Target: DUF3310 domain-containing protein, from Sutterellaceae; the sequence may cover only one domain of it: MTTDNVNHPQHYENHKIVLEPIGIIEGLPFSIANVIKYITRAHDKGSPLEDYRKAKWYYNRANRAFSHERLNSLLAPLAILRFSDNGTLRDFGRQIFNGREPWMAWTLIGNDLNRFIYALLDEHDMVPEELKEG

Starting nanobody, numbered straight through from its first residue: QVQLVESGGGLVQPGGSLRLSCAASGILIIASIVGWYRQAPGKQRELVARSGVLGETYYADSVKGRFTISRDNDKSTVYLQMNSLKPEDTAVYYCNIREYDSDGYDYYDSWGQGTQVTVSS

Predicted starting complex, target first:
């Protein structure tokens, strides 16, 4: 039975939008743009702990600068990040696309930043001999 | 509440292969360090393999090249592929997941019940 496919959002999800992330980032306040930048860079295997710490610093700066209402308007265009190769940013974009208030999805970014930073610090302090202790 | 259910152990001949699985419920493992440990009778529990939060892997020298740790974060499942098994690999194998608090320095280690791996001729 093919009753109605005109309103089905499946075409939007299957259509890859080839957009330069820089174009969307250039429209964002500096603090928010840098959160996205440093999360994206952290997976380059260069200095992931440093990059997550920078992302966290800019995250806190954005939270001090903008109300939840303002964050909603600033972050709403980031639903496009549902197409990102970065899992954290992809989940963030999916939540906005699926109707979660952008500022609420944004708090989950903060939680993930904290968890990644603590895990990287713990992992960095681990040595093969330390793991022998259990 | 976090629960870890291990499977895939058993009896195998030298040179054989086994794949251990550790299904985690009550936790998303994407920001967790995960690993496999083993304990042979009369010996201390030892690290076998570990996977960091960004995909780096670490192996005990005795298993390098033969064992492979992997994870599926979407399914909250950790795996250990064991190839070219030797009698000295005989042990109870335990899954470990270390999760981190979003607000503090704390971490919590969760352990599975263990699954027996026996390699005999």
């Amino acid at each position: 039975m093919t009753t109605d496919n005109v309103n089905h959002p499946q075409h939007y999800e299957n259509h890859k939008i080839v957009l330069e992330p820089i174009g969307i980032i250039e429209g964002l306040p500096f603090s928010i743009a840098n959160v996205i930048k440093y999360i994206t860079r952290a997976h380059d295997k260069g200095s992931p702990l440093e990059d997550y710490r920078k992302a966290k610093w800019y995250y806190n700066r954005a939270n001090r600068a903008f109300s939840h209402e303002r964050l909603n308007s600033l972050l709403a265009p980031l639903a496009i990040l549902r197409f990102s190769d970065n899992g954290t940013l992809r989940d963030f974009g999916r939540q906005i696309f699926n109707g979660r208030e952008p500022w609420m999805a944004w708090t989950l970014i903060g939680n993930d930043l904290n968890r990644f930073i603590y895990a990287l610090l713990d992992e960095h302090d681990m040595v093969p001999e330390e793991l022998k202790e259990g | 509440q976090v629960q870890l259910v291990e499977s895939g152990g058993g009896l195998v001949q030298p040179g054989g292969s086994l794949r251990l699985s550790c299904a985690a419920s009550g936790i998303l493992i994407i920001a967790s360090i995960v690993g496999w440990y083993r304990q042979a009778p009369g010996k201390q529990r030892e690290l076998v393999a570990r996977s960091g939060v960004l995909g780096e892997t670490y192996y005990a020298d005795s298993v390098k090249g033969r064992f492979t740790i992997s994870r599926d974060n979407d399914k909250s499942t950790v795996y250990l592929q064991m190839n070219s098994l030797k009698p000295e690999d005989t042990a109870v194998y335990y899954c470990n997941i270390r999760e981190y608090d979003s607000d503090g320095y704390d971490y919590y280690d969760s352990w599975g019940q263990g699954t027996q791996v026996t390699v005999s001729s």

All the structures and all the shifts in binding on this page were computed; none was measured at the bench.

## Trial 1: I30R and Y58N

Both changes were made to the starting nanobody, the first parent sequence. In CDR1, I30 only grazed the target's F116. In CDR2, Y58 had an equally slight contact with the target's E123. With both replaced, predicted affinity rose by a large margin, and the pair was carried forward. R30 now lay against G87 and T88, H-bonded to T88 and formed salt bridges with D91 and D112, while N58 held no lasting contact. The gain probably came from placing a positive charge beside two acidic residues, though the changes were not tested apart.

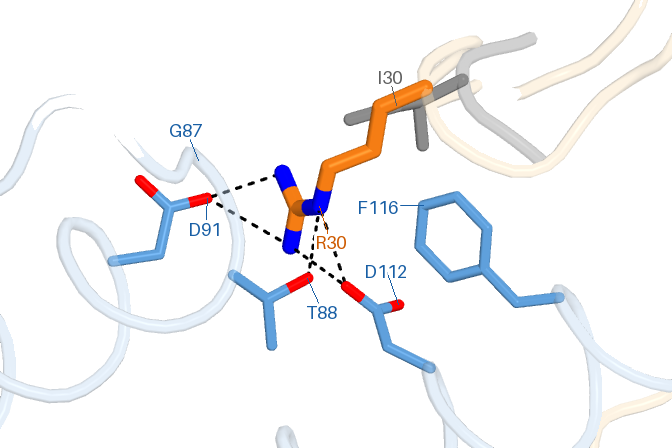
I30R in close-up, with the old side chain in gray, the new one in orange and target residues G87, T88, D91, D112 and F116 in blue. Here and below, any dashes link polar atoms that lie close in one sampled model; some don't hold up in repeat predictions, and the text doesn't count them.

## Trial 2: I33E and D103E

The parent sequence now carried R30 and N58. Its I33, in CDR1, sat against the target's E123, and D103, in CDR3, lightly touched N114 and Y118. The two changes together cost a great deal of predicted affinity, and the parent sequence stayed as it was. The model gave no dependable placement for the variant, so its contacts can't be read. One likely problem is that E33 would have put a negative charge next to E123.

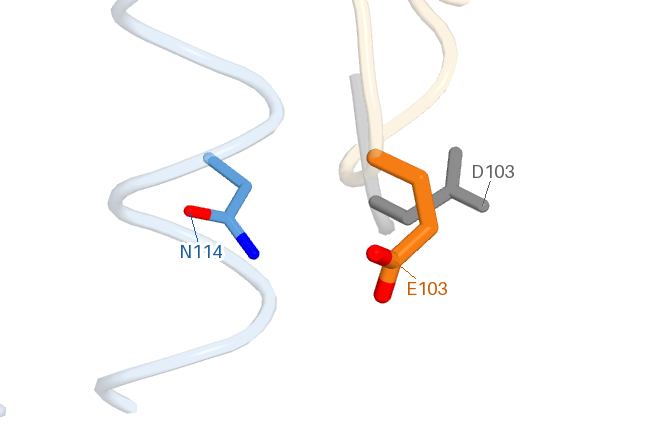
D103E near target residue N114, with the variant laid onto the earlier design's pose.

## Trial 3: E56N and Y100R

In the parent sequence, E56 of CDR2 sat close to E123, a residue of the same charge. Y100 of CDR3 lay against R115, Y118, A119 and D122, with an H-bond to D122 and another from its backbone to R115. Predicted affinity fell steeply, and neither change was kept. N56 did gain an H-bond to E123, and R100 a salt bridge with D122. However, R100 kept only Y118 as a packing partner, and the binder's R98 lost its own salt bridge with D122. The new charge seems to have replaced an existing one while giving up the tyrosine's broad contact.

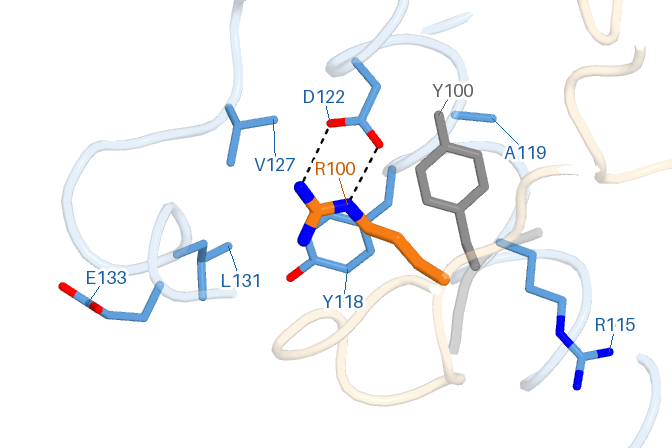
Y100R in close-up, with target residues R115, Y118, A119, D122, V127, L131 and E133.

## Trial 4: R30Y and Y105L

R30 still had its salt bridges with D91 and D112, its H-bond to T88 and its packing on G87 and T88. Y105, in CDR3, rested on L131. Swapping both brought a large drop in predicted affinity, so the parent sequence was unchanged. Y30 found contacts with G87, T88, D112 and F116, including an H-bond to D112, but L105 held nothing steadily, and Y100 no longer packed on R115. Tyrosine is uncharged and could not replace the salt bridges, which may explain part of the loss.

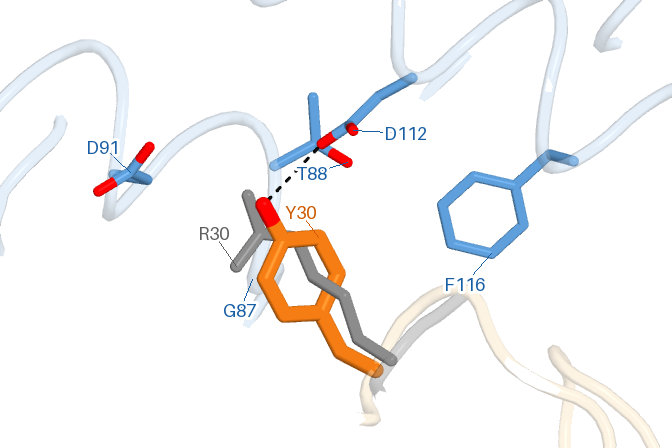
R30Y in close-up, with target residues G87, T88, D91, D112 and F116.

## Trial 5: R30I and A31V

This trial changed two neighbors in CDR1: R30, with the contacts just described, and A31, which lay against R115 and F116. Once more predicted affinity dropped far below that of the parent sequence, which was retained. No reliable pose came out for the variant. Isoleucine cannot pair with D91 or D112, a plausible cause, but the share due to A31V is unknown.

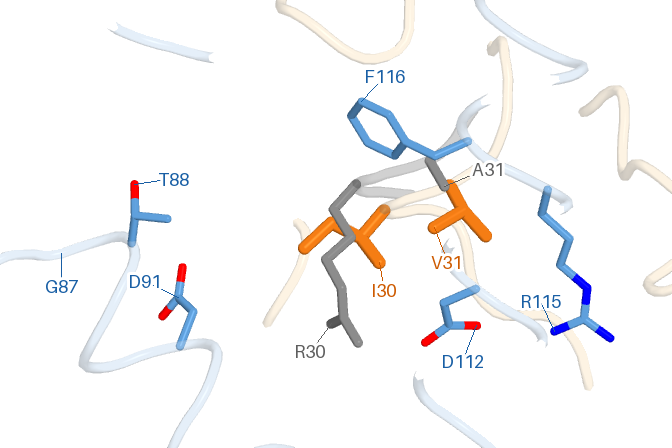
R30I and A31V in close-up, with target residues G87, T88, D91, D112, R115 and F116.

## Trial 6: V53I and L54T

V53 and L54 are neighbors in CDR2. V53 packed on F116, A119 and L120, and its backbone H-bonded to E123. L54 reached H43, P48, Y52, F116 and L120. The pair of changes lowered predicted affinity clearly, though less than in the trials just before, and was dropped. I53 kept its packing but not the backbone H-bond, and T54 kept only H43 and P48. R30 picked up F116 without making up the difference. Lost contact around both positions fits the result, but doesn't show which change mattered more.

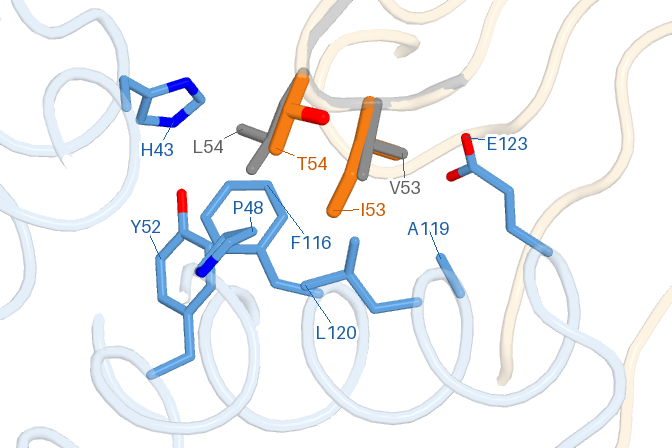
V53I and L54T in close-up, with target residues H43, P48, Y52, F116, A119, L120 and E123.

## Trial 7: I33V and L54A

Here I33, resting on E123, and L54, with its five packing partners, were both made smaller. Predicted affinity rose, and V33 and A54 joined the parent sequence. V33 still sat against E123, while A54 touched only P48. Fewer contacts came with a better prediction, so the contacts don't explain the gain; a less crowded fit is one possibility.

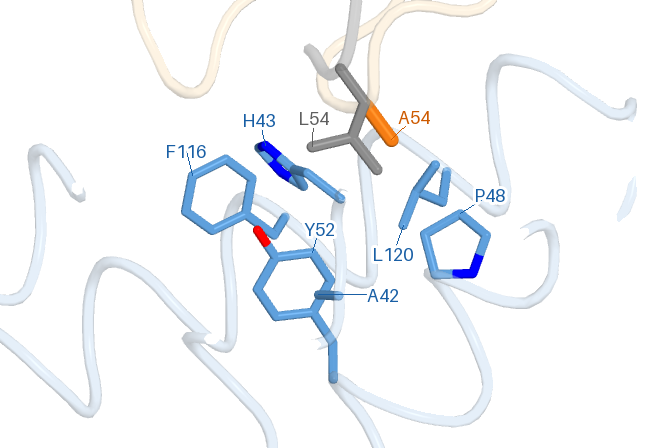
L54A in close-up, with target residues A42, H43, P48, Y52, F116 and L120.

## Trial 8: S102T and Y107F

Both positions are in CDR3. S102 packed on N111 and R115, and its backbone H-bonded to N114; Y107 just brushed Y118. Predicted affinity was essentially unchanged, and the parent sequence was kept. T102 repeated every contact of S102, and F107 lost only the faint touch on Y118. Threonine is small and polar like serine, which may be why it was tolerated.

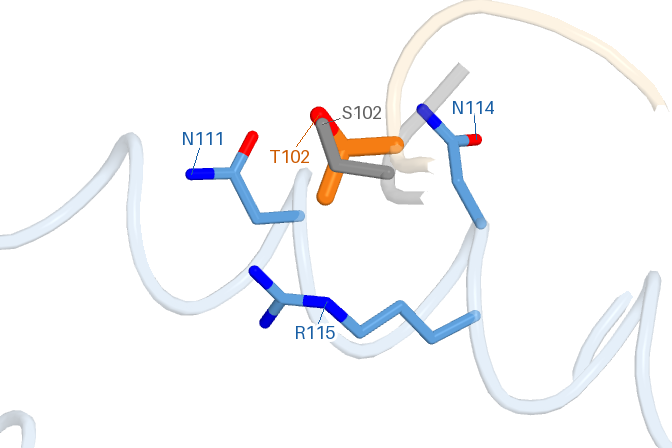
S102T in close-up, with target residues N111, N114 and R115.

## Trial 9: Y100V and S102K

Y100, with its packing and its two H-bonds, was changed along with S102. The outcome was a severe loss of predicted affinity, and both changes were discarded. The variant had no trustworthy pose. Valine has neither an aromatic ring nor a polar group to replace those of tyrosine, and K102 would have brought a positive charge near R115; either could have contributed.

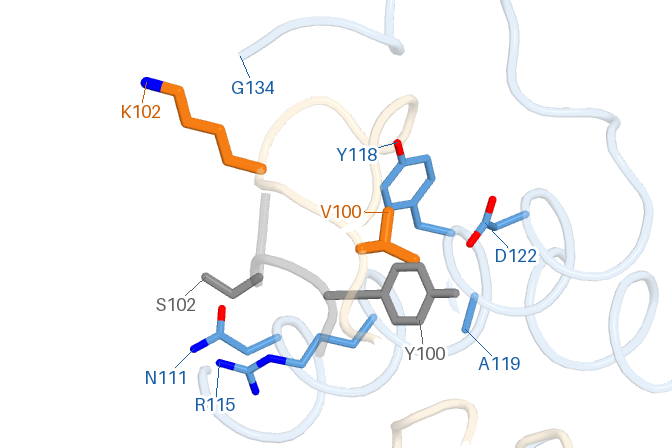
Y100V and S102K, laid onto the earlier design's pose, with target residues N111, R115, Y118, A119, D122 and G134.

## Trial 10: E56V and S102T

E56 was still close to the like-charged E123, but it also H-bonded to H124. S102 had the same contacts as before. Predicted affinity declined plainly, leaving the parent sequence in place. V56 touched nothing steadily, T102 again matched serine's contacts, and Y105 gained packing on V127. Since S102T made no real difference beside Y107F, the loss more likely traces to E56V, perhaps through the missing H-bond to H124.

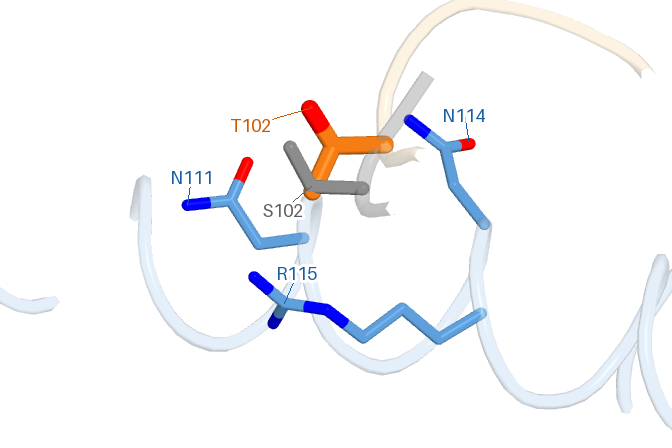
S102T in close-up, with target residues N111, N114 and R115.

## Trial 11: L28R and A31T

In CDR1, L28 hardly met D91, and A31 packed on R115 and F116. Changing both raised predicted affinity, and R28 and T31 were carried forward. R28 formed salt bridges with D91 and D112, despite lying near the like-charged R115, and T31 added D112 to its packing partners. R30 kept D91 but lost its links to T88 and D112 and came close to R90. The backbone of V53 gained an H-bond to H43. A second positive charge facing D91 and D112 probably helped.

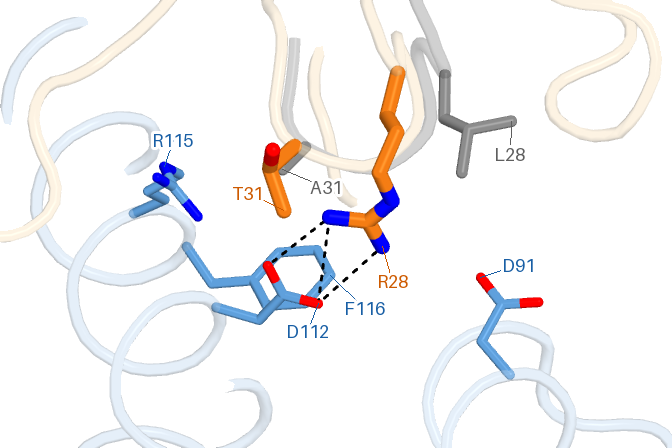
L28R and A31T in close-up, with target residues D91, D112, R115 and F116.

## Trial 12: R28S and Y100W

The new R28, with its two salt bridges, was changed together with Y100. Predicted affinity went down, and the parent sequence stood. S28 made no steady contact, although R30 regained its H-bond to T88 and salt bridge with D112. W100 kept the packing and the backbone H-bond to R115 but lost the H-bond to D122. Both changes removed a polar or charged link, so the loss can't be assigned to one.

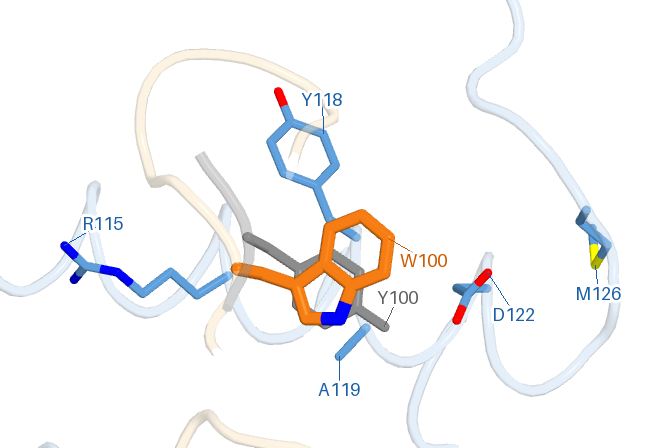
Y100W in close-up, with target residues R115, Y118, A119, D122 and M126.

## Trial 13: V53K and Y105D

V53 packed on F116, A119 and L120, with backbone H-bonds to H43 and E123. Y105 lay against Y118. Charging both positions sent predicted affinity down sharply, and the parent sequence remained. The pose was too uncertain to interpret. Lysine is a poor match for the mostly nonpolar surface beneath V53, which may account for some of the damage.

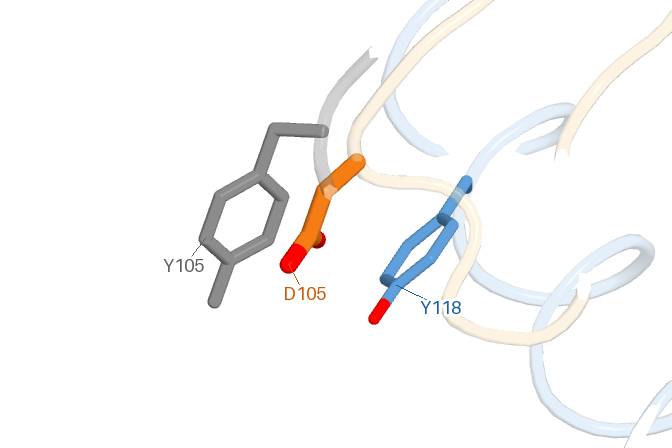
Y105D near target residue Y118, with the variant laid onto the earlier design's pose.

## Trial 14: Y100E and S102L

The same two CDR3 positions, Y100 and S102, were changed again, from the contacts already described. Predicted affinity collapsed, and nothing was carried over. The model could not place the variant with confidence. E100 would have set a negative charge near D122, a likely source of repulsion.

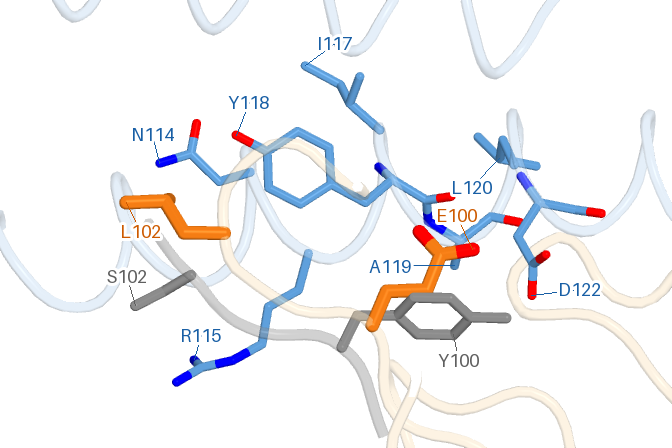
Y100E and S102L, laid onto the earlier design's pose, with target residues N114, R115, I117, Y118, A119, L120 and D122.

## Trial 15: R30L and Y100Q

R30 now packed on G87 and held its salt bridge with D91, close to R90. Y100 kept its full set of contacts. With both replaced, there was a large fall in predicted affinity, and the parent sequence did not change. No firm pose emerged. Leucine lacks the charge for D91 and glutamine lacks an aromatic ring, so both may have weakened the fit.

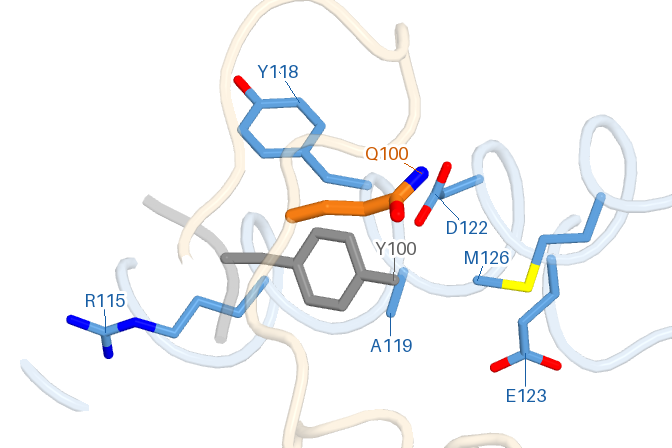
Y100Q, laid onto the earlier design's pose, with target residues R115, Y118, A119, D122, E123 and M126.

## Trial 16: R50M and S102Y

R50, in CDR2, packed on M126, and S102 still sat on N111 and R115 with its backbone H-bonded to N114. Predicted affinity fell far below the parent sequence, and both changes were rejected. The variant's placement was unreliable. Tyrosine is much larger than serine and may not have fit at 102; the effect of R50M can't be separated.

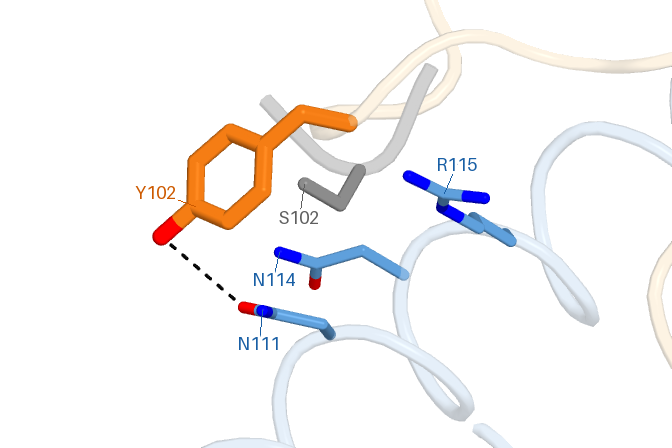
S102Y in close-up, with target residues N111, N114 and R115.

## The final design

The best prediction belonged to the parent sequence left by trial 11, which carried L28R, I30R, A31T, I33V, L54A and Y58N. Its predicted affinity was far above that of the starting nanobody, and its modelled interface was confident.

Final nanobody: QVQLVESGGGLVQPGGSLRLSCAASGIRIRTSVVGWYRQAPGKQRELVARSGVAGETNYADSVKGRFTISRDNDKSTVYLQMNSLKPEDTAVYYCNIREYDSDGYDYYDSWGQGTQVTVSS

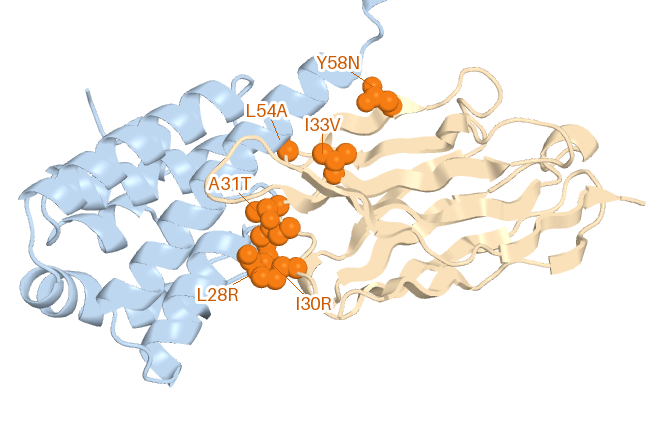
The whole final complex, with the target in pale blue, the binder in pale orange and the side chains that differ from the start as orange spheres.

## What this target wants from a binder

The predictions favored positive charge in CDR1, where R28 and R30 faced the acidic D91 and D112. Tyrosine, isoleucine and leucine at 30 all came with large losses, though always beside a second change. Next to them, threonine at 31 and valine at 33 came with gains, whereas glutamate at 33, near E123, appeared in a trial that failed badly.

In CDR3, the predictions favored tyrosine at 100, which combined broad packing with an H-bond to D122. Arginine, valine, tryptophan, glutamate and glutamine all came with losses, smallest for tryptophan, the other large aromatic. Position 102 seemed to need something small and polar: threonine matched serine, while lysine, leucine and tyrosine appeared only in trials with large losses. Tyrosine at 105 also looked worth keeping, though leucine and aspartate there were never tested alone.

In CDR2, valine suited 53, over F116, A119 and L120, and lysine there is best avoided. Alanine at 54 came with a gain and threonine with a loss, each with a partner change. E56 looked worth keeping despite its closeness to E123.